Shaping a minibinder against bacterial phosphoglycerate mutase

The surface this binder covers on bacterial phosphoglycerate mutase runs from a loop rich in proline and aspartate, past a phenylalanine, and along one face of a helix to the loop and strand beyond it.

The target sequence is: MHLYCLRHGETTYNVAGLCNDDPGDPAFLTERGVQQAEAAAERLRAVTLERIFVSALPRTQQTAAIVNRYHDLPITVHAGLNDIRSGFNNRPVSDYFAATAHDPLHARVNGGESLLDHKRRVIHFLDWLRAQSLRHVLVIAHEETLRVFAAHARGLADPDHRRLSFANGEILEFDL

The starting binder, a helical design of 77 residues, is: MKKKFTKEEEEEYFKSLKLIFEFRVKSNKGNVDVAEEQILEMISNFKDEELKKSFEKRIKKLYKKKKKKKKKKKKKR

Predicted structure:
């Protein structure tokens, strides 16, 4: 299976530096975020795709609606792709990092997920996806989700995946 | 503290929501009732009550238009 992974376009929460992992507090794409999604649409225009998967969070669905302009494919929502539950929804990302710095892999704060909890959930999604017998797939998700995909595909140890960084609107490719 | 969106940001999201509604109609083999139910469920999770009510009203208007077109198409058989 050939997998394309896209980080959603820039949102108001990205600009403000806030955690946003609750679908009830939607973040919408900024003007720049829309432009990033449009650029991704152009880059993917000639790419053969069978299915598009998104998280339950509005920003991935908004990005998908723009990106799907030329393909007109079914878009499937899968909660396994949701952003990591930080326990800091609507709070500064810096507060989340400070609260988890003592044990970055295992810390669960305010009822949130650890990095390893999130990795397990995303790997279960990947196992489910392989069972669908699809050849060319687009996934639109979050930076932490893309870290798991990239670390898994590259065989990186768990401490190292947190060092990966992906811009809003960035596209990665993997053979699984 | 920045929980408010610009009017432009809300309109851009609603344009995308219209497209998502169209895609769900296709995914449900033309079943507009199921597609509306799915979109309204997504919107129902929003904590901002004014935003929720606005989007629900606008989606229901689109639903009525699609039901009217489907009914007219059925009569032209």
């Amino acid at each position: 299976m050939h997998l394309y992974c896209l980080r959603h376009g820039e949102t108001t929460y990205n600009v403000a530096g806030l955690c946003n992992d609750d679908p009830g507090d939607p973040a919408f794409l900024t003007e720049r975020g829309v432009q990033q999604a449009e650029a991704a649409a152009e880059r993917l225009r000639a790419v053969t795709l069978e299915r598009i998967f998104v998280s339950a969070l509005p920003r991935t669905q908004q990005t998908a609606a723009i990106v799907n302009r030329y393909h007109d494919l079914p878009i499937t929502v899968h909660a396994g792709l949701n952003d990591i539950r930080s326990g800091f929804n609507n709070r500064p990302v810096s507060d989340y990092f400070a609260a988890t710095a003592h044990d970055p892999l295992h810390a669960r704060v305010n009822g949130g997920e650890s990095l390893l909890d999130h990795k397990r959930r995303v790997i279960h999604f990947l196992d489910w996806l392989r069972a669908q017998s699809l050849r060319h797939v687009l996934v639109i998700a979050h930076e932490e989700t893309l870290r798991v995909f990239a670390a898994h595909a590259r065989g990186l140890a768990d401490p190292d995946h947190r060092r990966l960084s992906f811009a809003n609107g960035e596209i990665l490719e993997f053979d699984l | 503290m920045k929980k408010k969106f610009t009017k432009e940001e809300e309109e851009e999201y609603f344009k995308s929501l219209k497209l998502i509604f169209e895609f769900r109609v296709k995914s449900n083999k033309g079943n507009v009732d199921v597609a509306e139910e799915q979109i309204l469920e997504m919107i129902s999770n929003f904590k901002d009550e004014e935003l929720k009510k606005s989007f629900e009203k606008r989606i229901k208007k689109l639903y009525k238009k699609k039901k009217k077109k489907k009914k007219k198409k059925k009569k032209k058989r």

All structures and binding changes here are computed predictions, not measurements. Every mutation is in the binder, and each mutant is compared with its parent, the best design so far.

What happens to binding with E9D, S16T and K47Q? In the binder's first helix, E9 only grazes the target and S16 rests against target Q62. The binder's loop residue K47 forms salt bridges with target D22 and D25 and a backbone hydrogen bond with target G24. Predicted binding falls sharply, and the parent stays. The mutant has no reliable placement on the target. Losing a positive charge beside two aspartates may contribute, though any of the mutations could be responsible.

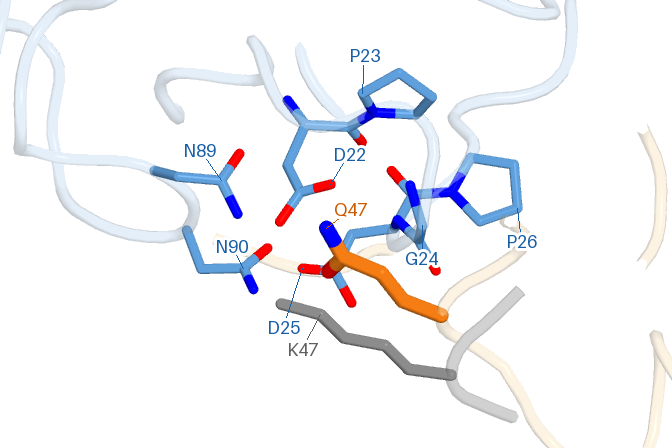
K47Q overlaid on the parent's pose near target D22, G24 and D25, with the old side chain gray, the new one orange and target residues blue. The close-ups each come from a single predicted structure, whose polar contacts are dashed; the description keeps to bonds found in a majority of the models.

Do S16W, F23K and K47M hurt or help? Alongside S16 and K47, this changes binder F23, whose ring lies against target A65, N68 and I75. They hurt badly in the prediction, leaving no dependable pose. Methionine cannot form salt bridges and tryptophan may crowd the serine's site, but their effects cannot be separated from that of F23K.

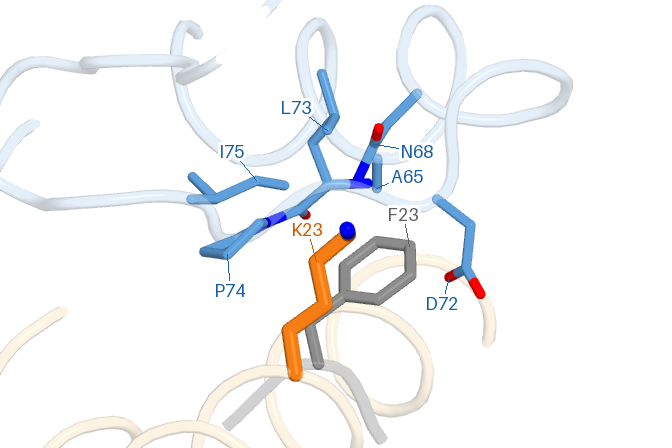
F23K overlaid on the parent's pose near target A65, N68 and I75.

Is the combination of E9D, I20L and F46Y an upgrade? Binder E9 is peripheral, while I20 touches target Q61 and A65, and the loop residue F46 touches target P26 and P58. No, it is a steep predicted downgrade. With no trustworthy pose, the cause stays open, but even conservative substitutions can together upset a modelled interface.

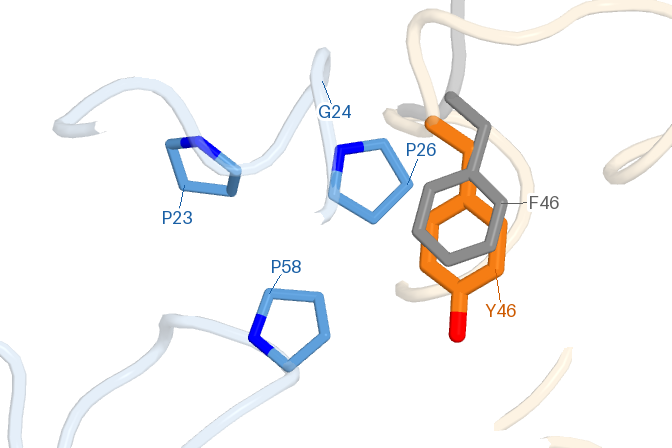
F46Y overlaid on the parent's pose near target P26 and P58.

Can Y13M, K26R and N45R be regarded as beneficial? In the first helix, Y13 contacts target F28, P58 and Q62, and K26 pairs with target D72. In the second, N45 brushes target G24. Yes, they are predicted to be beneficial, and this mutant becomes the parent.

The binder shifts its pose. Its M13 lies against target P26 and F28, its R45 meets target P23, and its R26 keeps the salt bridge while adding a hydrogen bond to the backbone of target R69. Binder S16 and L17 now reach target F28, which binder F5 leaves. Flexible methionine may let the helix settle around that ring, although the credit belongs to the set.

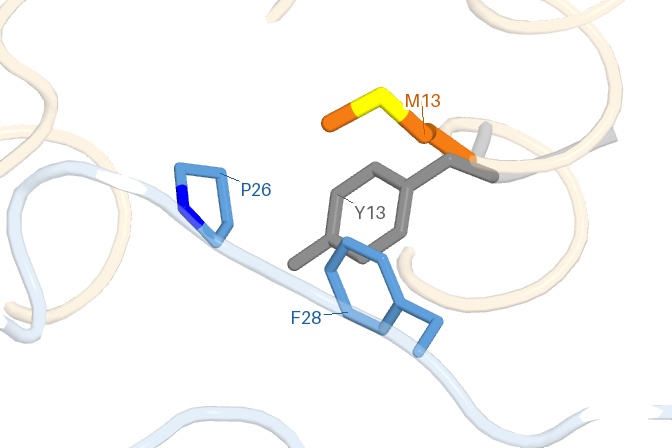
Y13M near target P26 and F28, with the earlier binder overlaid on the new pose.

Does R24L weaken binding? In the new parent, this first-helix arginine hydrogen bonds to target Q61 and the backbone of target I75. No, predicted binding looks unaffected, and the parent is kept. Leucine makes no lasting target contact, which suggests that the arginine's bonds add little, perhaps because water satisfies the same groups nearly as well.

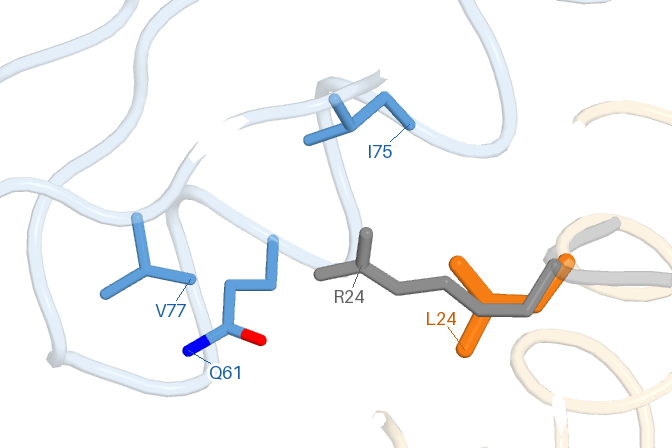
R24L beside target Q61, I75 and V77.

How does binding respond to M13W, R45Y and F46Y? The original residues cover target P23, P26, F28 and P58 between them. Predicted binding drops steeply, and no convincing pose emerges. Aromatic rings often stack well on prolines, but these bulky replacements may not fit together here.

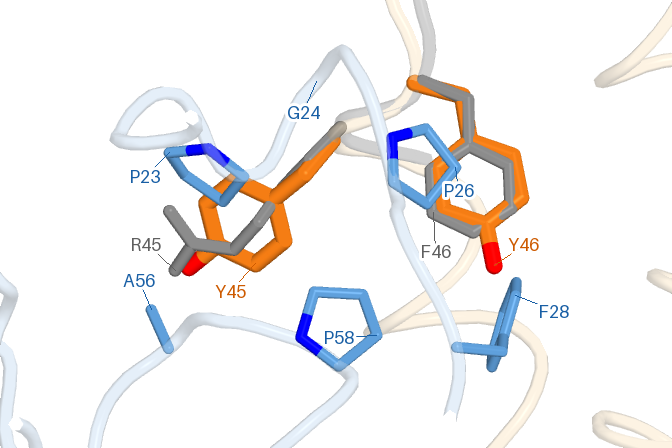
F46Y and R45Y near target P23, P26, F28 and P58.

Does S16Y help or hurt? Binder S16 now touches target F28 and hydrogen bonds to target Q62. It hurts greatly in the prediction. Tyrosine still touches both residues, but the hydrogen bond disappears and binder M13 loses target P26. The site seems to suit a small polar group that lets the helix sit close.

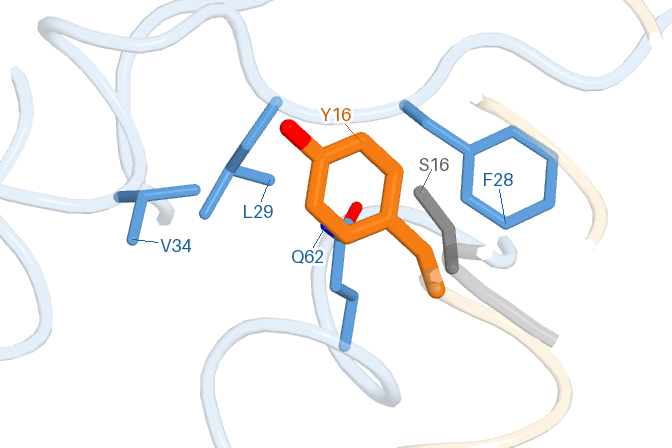
S16Y among target F28, L29, V34 and Q62.

Is S16I, which replaces the same serine beside target F28 and Q62, an upgrade? No, it is a large predicted downgrade, with no reliable pose. Isoleucine is smaller than tyrosine, but it is branched and lacks a hydroxyl, so it probably sacrifices both fit and hydrogen bonding.

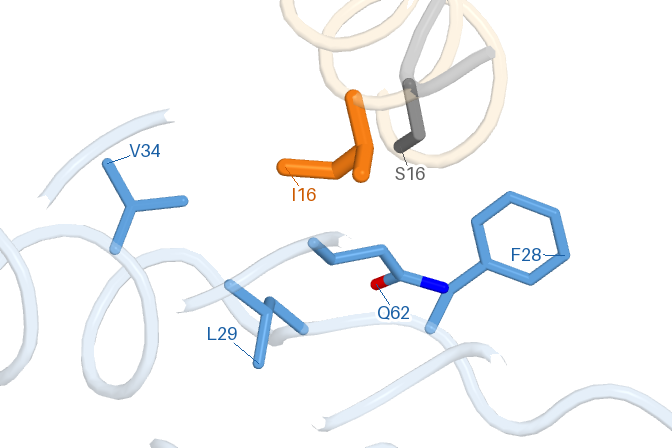
S16I among target F28, L29, V34 and Q62.

Is S27G beneficial for engaging the target? This first-helix serine only skims target N68, D72, L73 and P74. Yes, the prediction improves, and S27G is carried forward. Glycine skims the same residues, while binder I20 gains contact with target Q61 and binder R26 nestles against target D72. Glycine usually costs helix stability, but here removing the side chain may allow a closer approach.

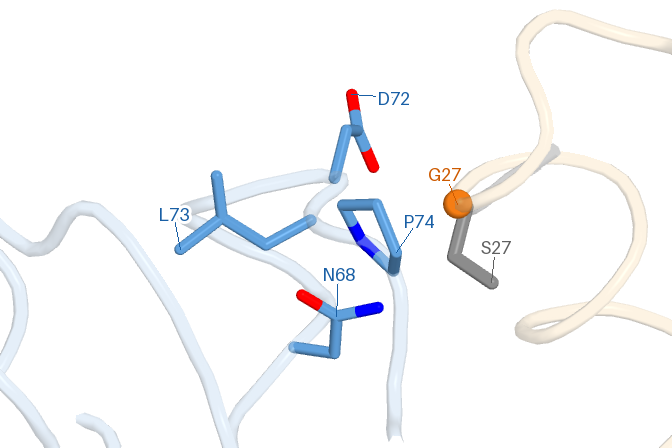
S27G facing target N68, D72, L73 and P74.

Do V25I, G27A and R45K weaken binding? Binder V25 has no lasting target contact, G27 lies near target D72, and R45 rests on target P23. Yes, predicted binding weakens. The new residues make much the same contacts, but binder I20 loses target Q61 again. That fits the idea that a side chain at position 27 holds the helix away, without ruling out the other mutations.

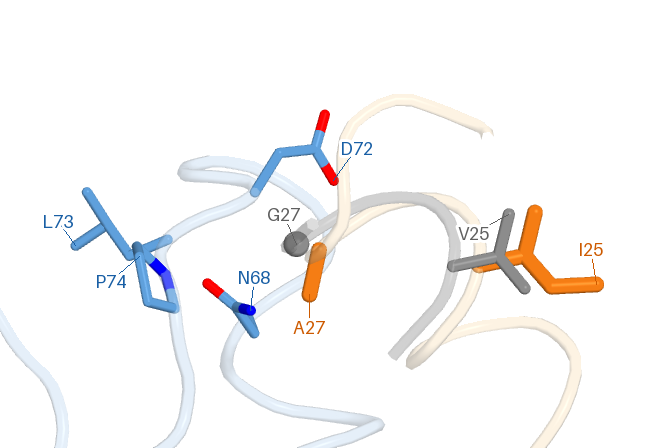
G27A and V25I shown with target N68, D72, L73 and P74.

What happens with L17I, L19F and F46M? In the first helix, L17 touches target F28 and L19 grazes target A65 and I66, while binder F46 sits on target P26. Predicted binding decreases sharply. Binder I17 and M46 keep those partners and F19 makes fuller contact, yet M13 loses target P26. The contacts explain little of so large a drop, though side-chain shape may matter.

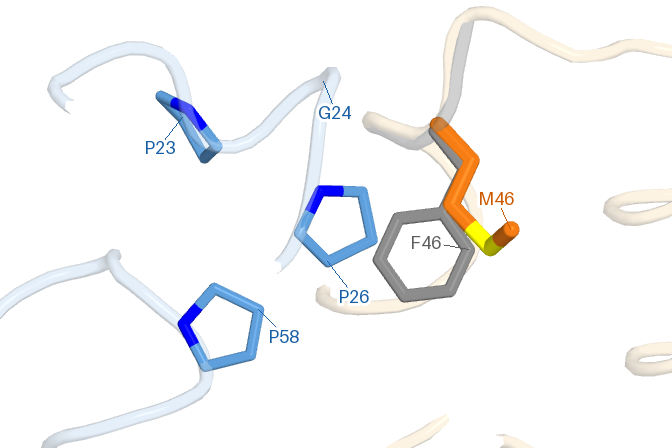
F46M near target P23, G24, P26 and P58.

Do S16T, M42I and K47S hurt or help? Binder S16 bonds to target Q62, M42 in the second helix touches target P58 and Q61, and K47 pairs with target D22 and D25. They are predicted to hurt severely. Binder T16 lacks the hydrogen bond despite its hydroxyl, and I42 loses target P58. Binder S47 keeps the backbone bond to target G24 but forms no salt bridges. A new bridge from binder K4 to target D25 apparently cannot cover these losses.

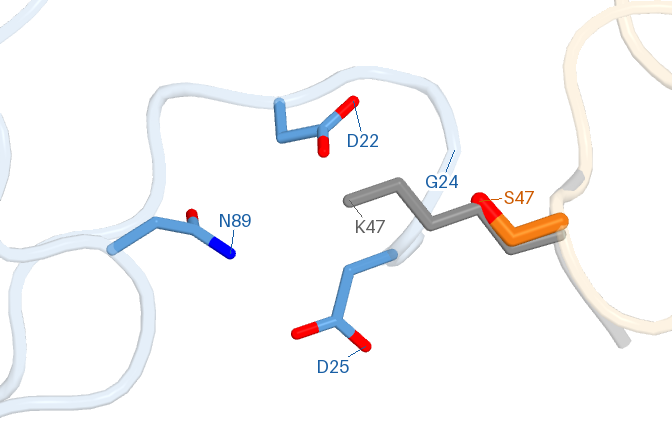
K47S near target D22, G24, D25 and N89.

Are F5Y, F23S and R24K an upgrade? Binder F5, in a loop, now has no stable target contact. Binder F23 lies on target A65, N68 and R69, and R24 bonds to target Q61 and I75. Yes, they are a predicted upgrade, and this mutant becomes the parent.

Binder S23 keeps contact with target A65 and hydrogen bonds to target N68, while binder K24 only brushes the arginine's partners. Binder Y5 and L51 reach target P26, and M42 reaches target F28, although R26 loses its bond to target R69. A smaller residue at position 23 may help the binder settle against the target loop, but no mutant isolates that effect.

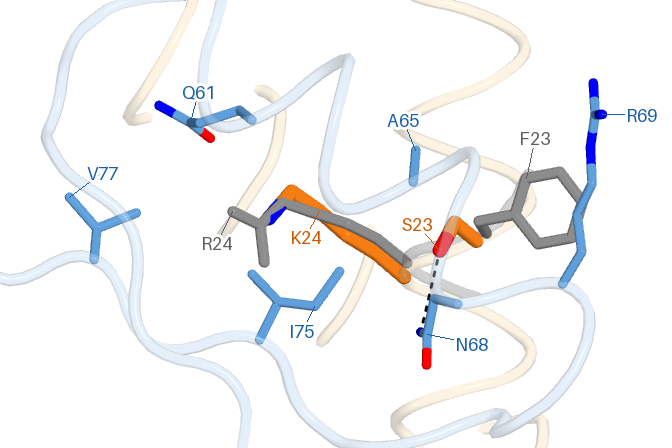
F23S and R24K near target Q61, A65, N68 and I75.

Can L19F alone be considered beneficial? Binder L19 makes only glancing contact with target A65. No, it is predicted to be inconsequential and is not kept. The ring lies against target A65 and I66, so added contact need not bring a gain. This also points toward L17I or F46M in the earlier drop, although the parent has since changed.

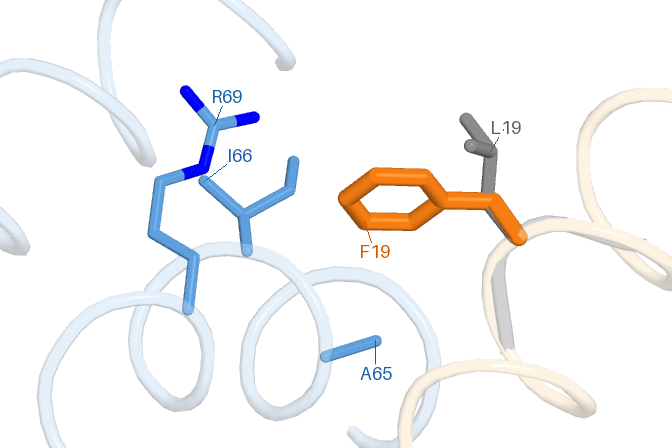
L19F beside target A65, I66 and R69.

Does M42L weaken binding? Binder M42 spans target F28, P58 and Q61. No, predicted binding is about the same, and methionine stays. Leucine keeps target P58 and Q61 but misses F28, and binder Y5 and L51 leave target P26. Those contacts may be dispensable, or offset by a new hydrogen bond from binder K24 to target Q61.

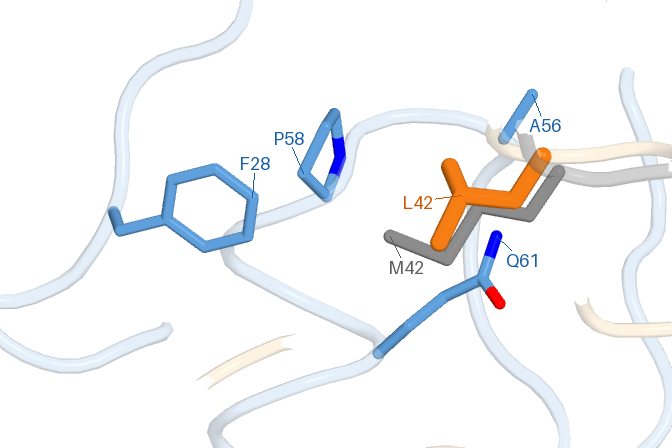
M42L among target F28, A56, P58 and Q61.

What do S16Q, I20S and R26L do to binding? Binder S16 bonds to target Q62, I20 covers target Q61, Q62 and A65, and R26 pairs with target D72. Predicted binding decreases. Binder Q16 bonds to the backbone of target L29 instead, S20 hardly reaches the target helix, and L26 touches target D72 without a charge to offer. The lost packing and salt bridge plausibly outweigh the new polar contacts.

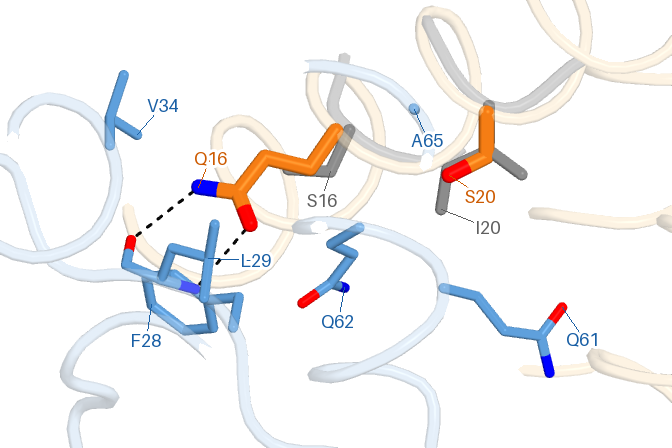
S16Q and I20S near target F28, L29, Q61, Q62 and A65.

Do G27P, M42I and F46M help or hurt? Binder G27 skims target D72, L73 and P74, M42 touches target F28, P58 and Q61, and F46 covers target G24 and P26. They hurt predicted binding greatly. Binder P27 presses on target D72 and L73, but I42 keeps only target P58 and M46 only target P26. Binder S23 also loses its bond to target N68. Proline may distort the first helix, and the other replacements may fit less well.

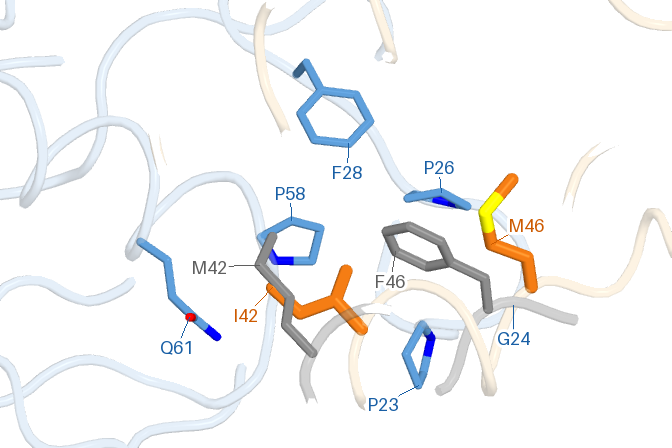
F46M and M42I near target G24, P26, F28, P58 and Q61.

The best design overall carries F5Y, Y13M, F23S, R24K, K26R, S27G and N45R. It has a confidently modelled interface and is predicted to bind far better than the start.

Its sequence is: MKKKYTKEEEEEMFKSLKLIFESKVRGNKGNVDVAEEQILEMISRFKDEELKKSFEKRIKKLYKKKKKKKKKKKKKR

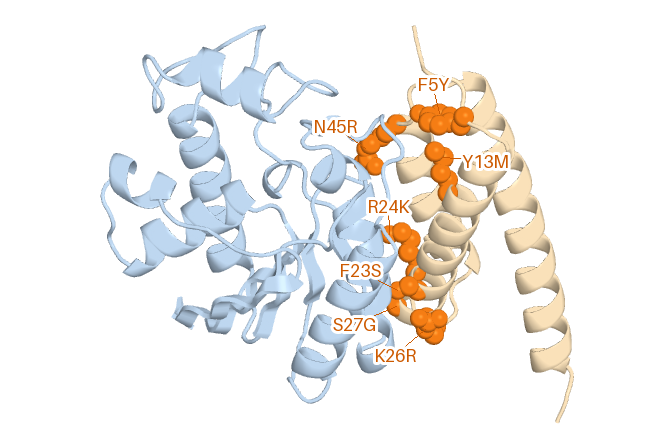
The whole final complex, with the target pale blue, the binder pale orange and side chains that differ from the start as orange spheres.

The predictions favor a binder that surrounds target P26 and F28 with hydrophobic side chains, here M13, L17, M42 and F46, and lays I20 against the target helix. They favor small residues along the first helix: serine at 16 to bond with target Q62, glycine at 27 and, with less direct evidence, serine at 23 to bond with target N68. Positive side chains suit the acidic ends of the site, with binder K47 meeting target D22 and D25, and binder R26 meeting target D72.

Binder positions 19 and 24 tolerate change, and 42 accepts leucine. The clearest thing to avoid is a bulky or branched residue at 16. The predictions also disfavor mutants that remove the charge at 47, replace the phenylalanine at 46, put isoleucine at 42 or restore a side chain at 27, though each of those changes is seen only alongside others.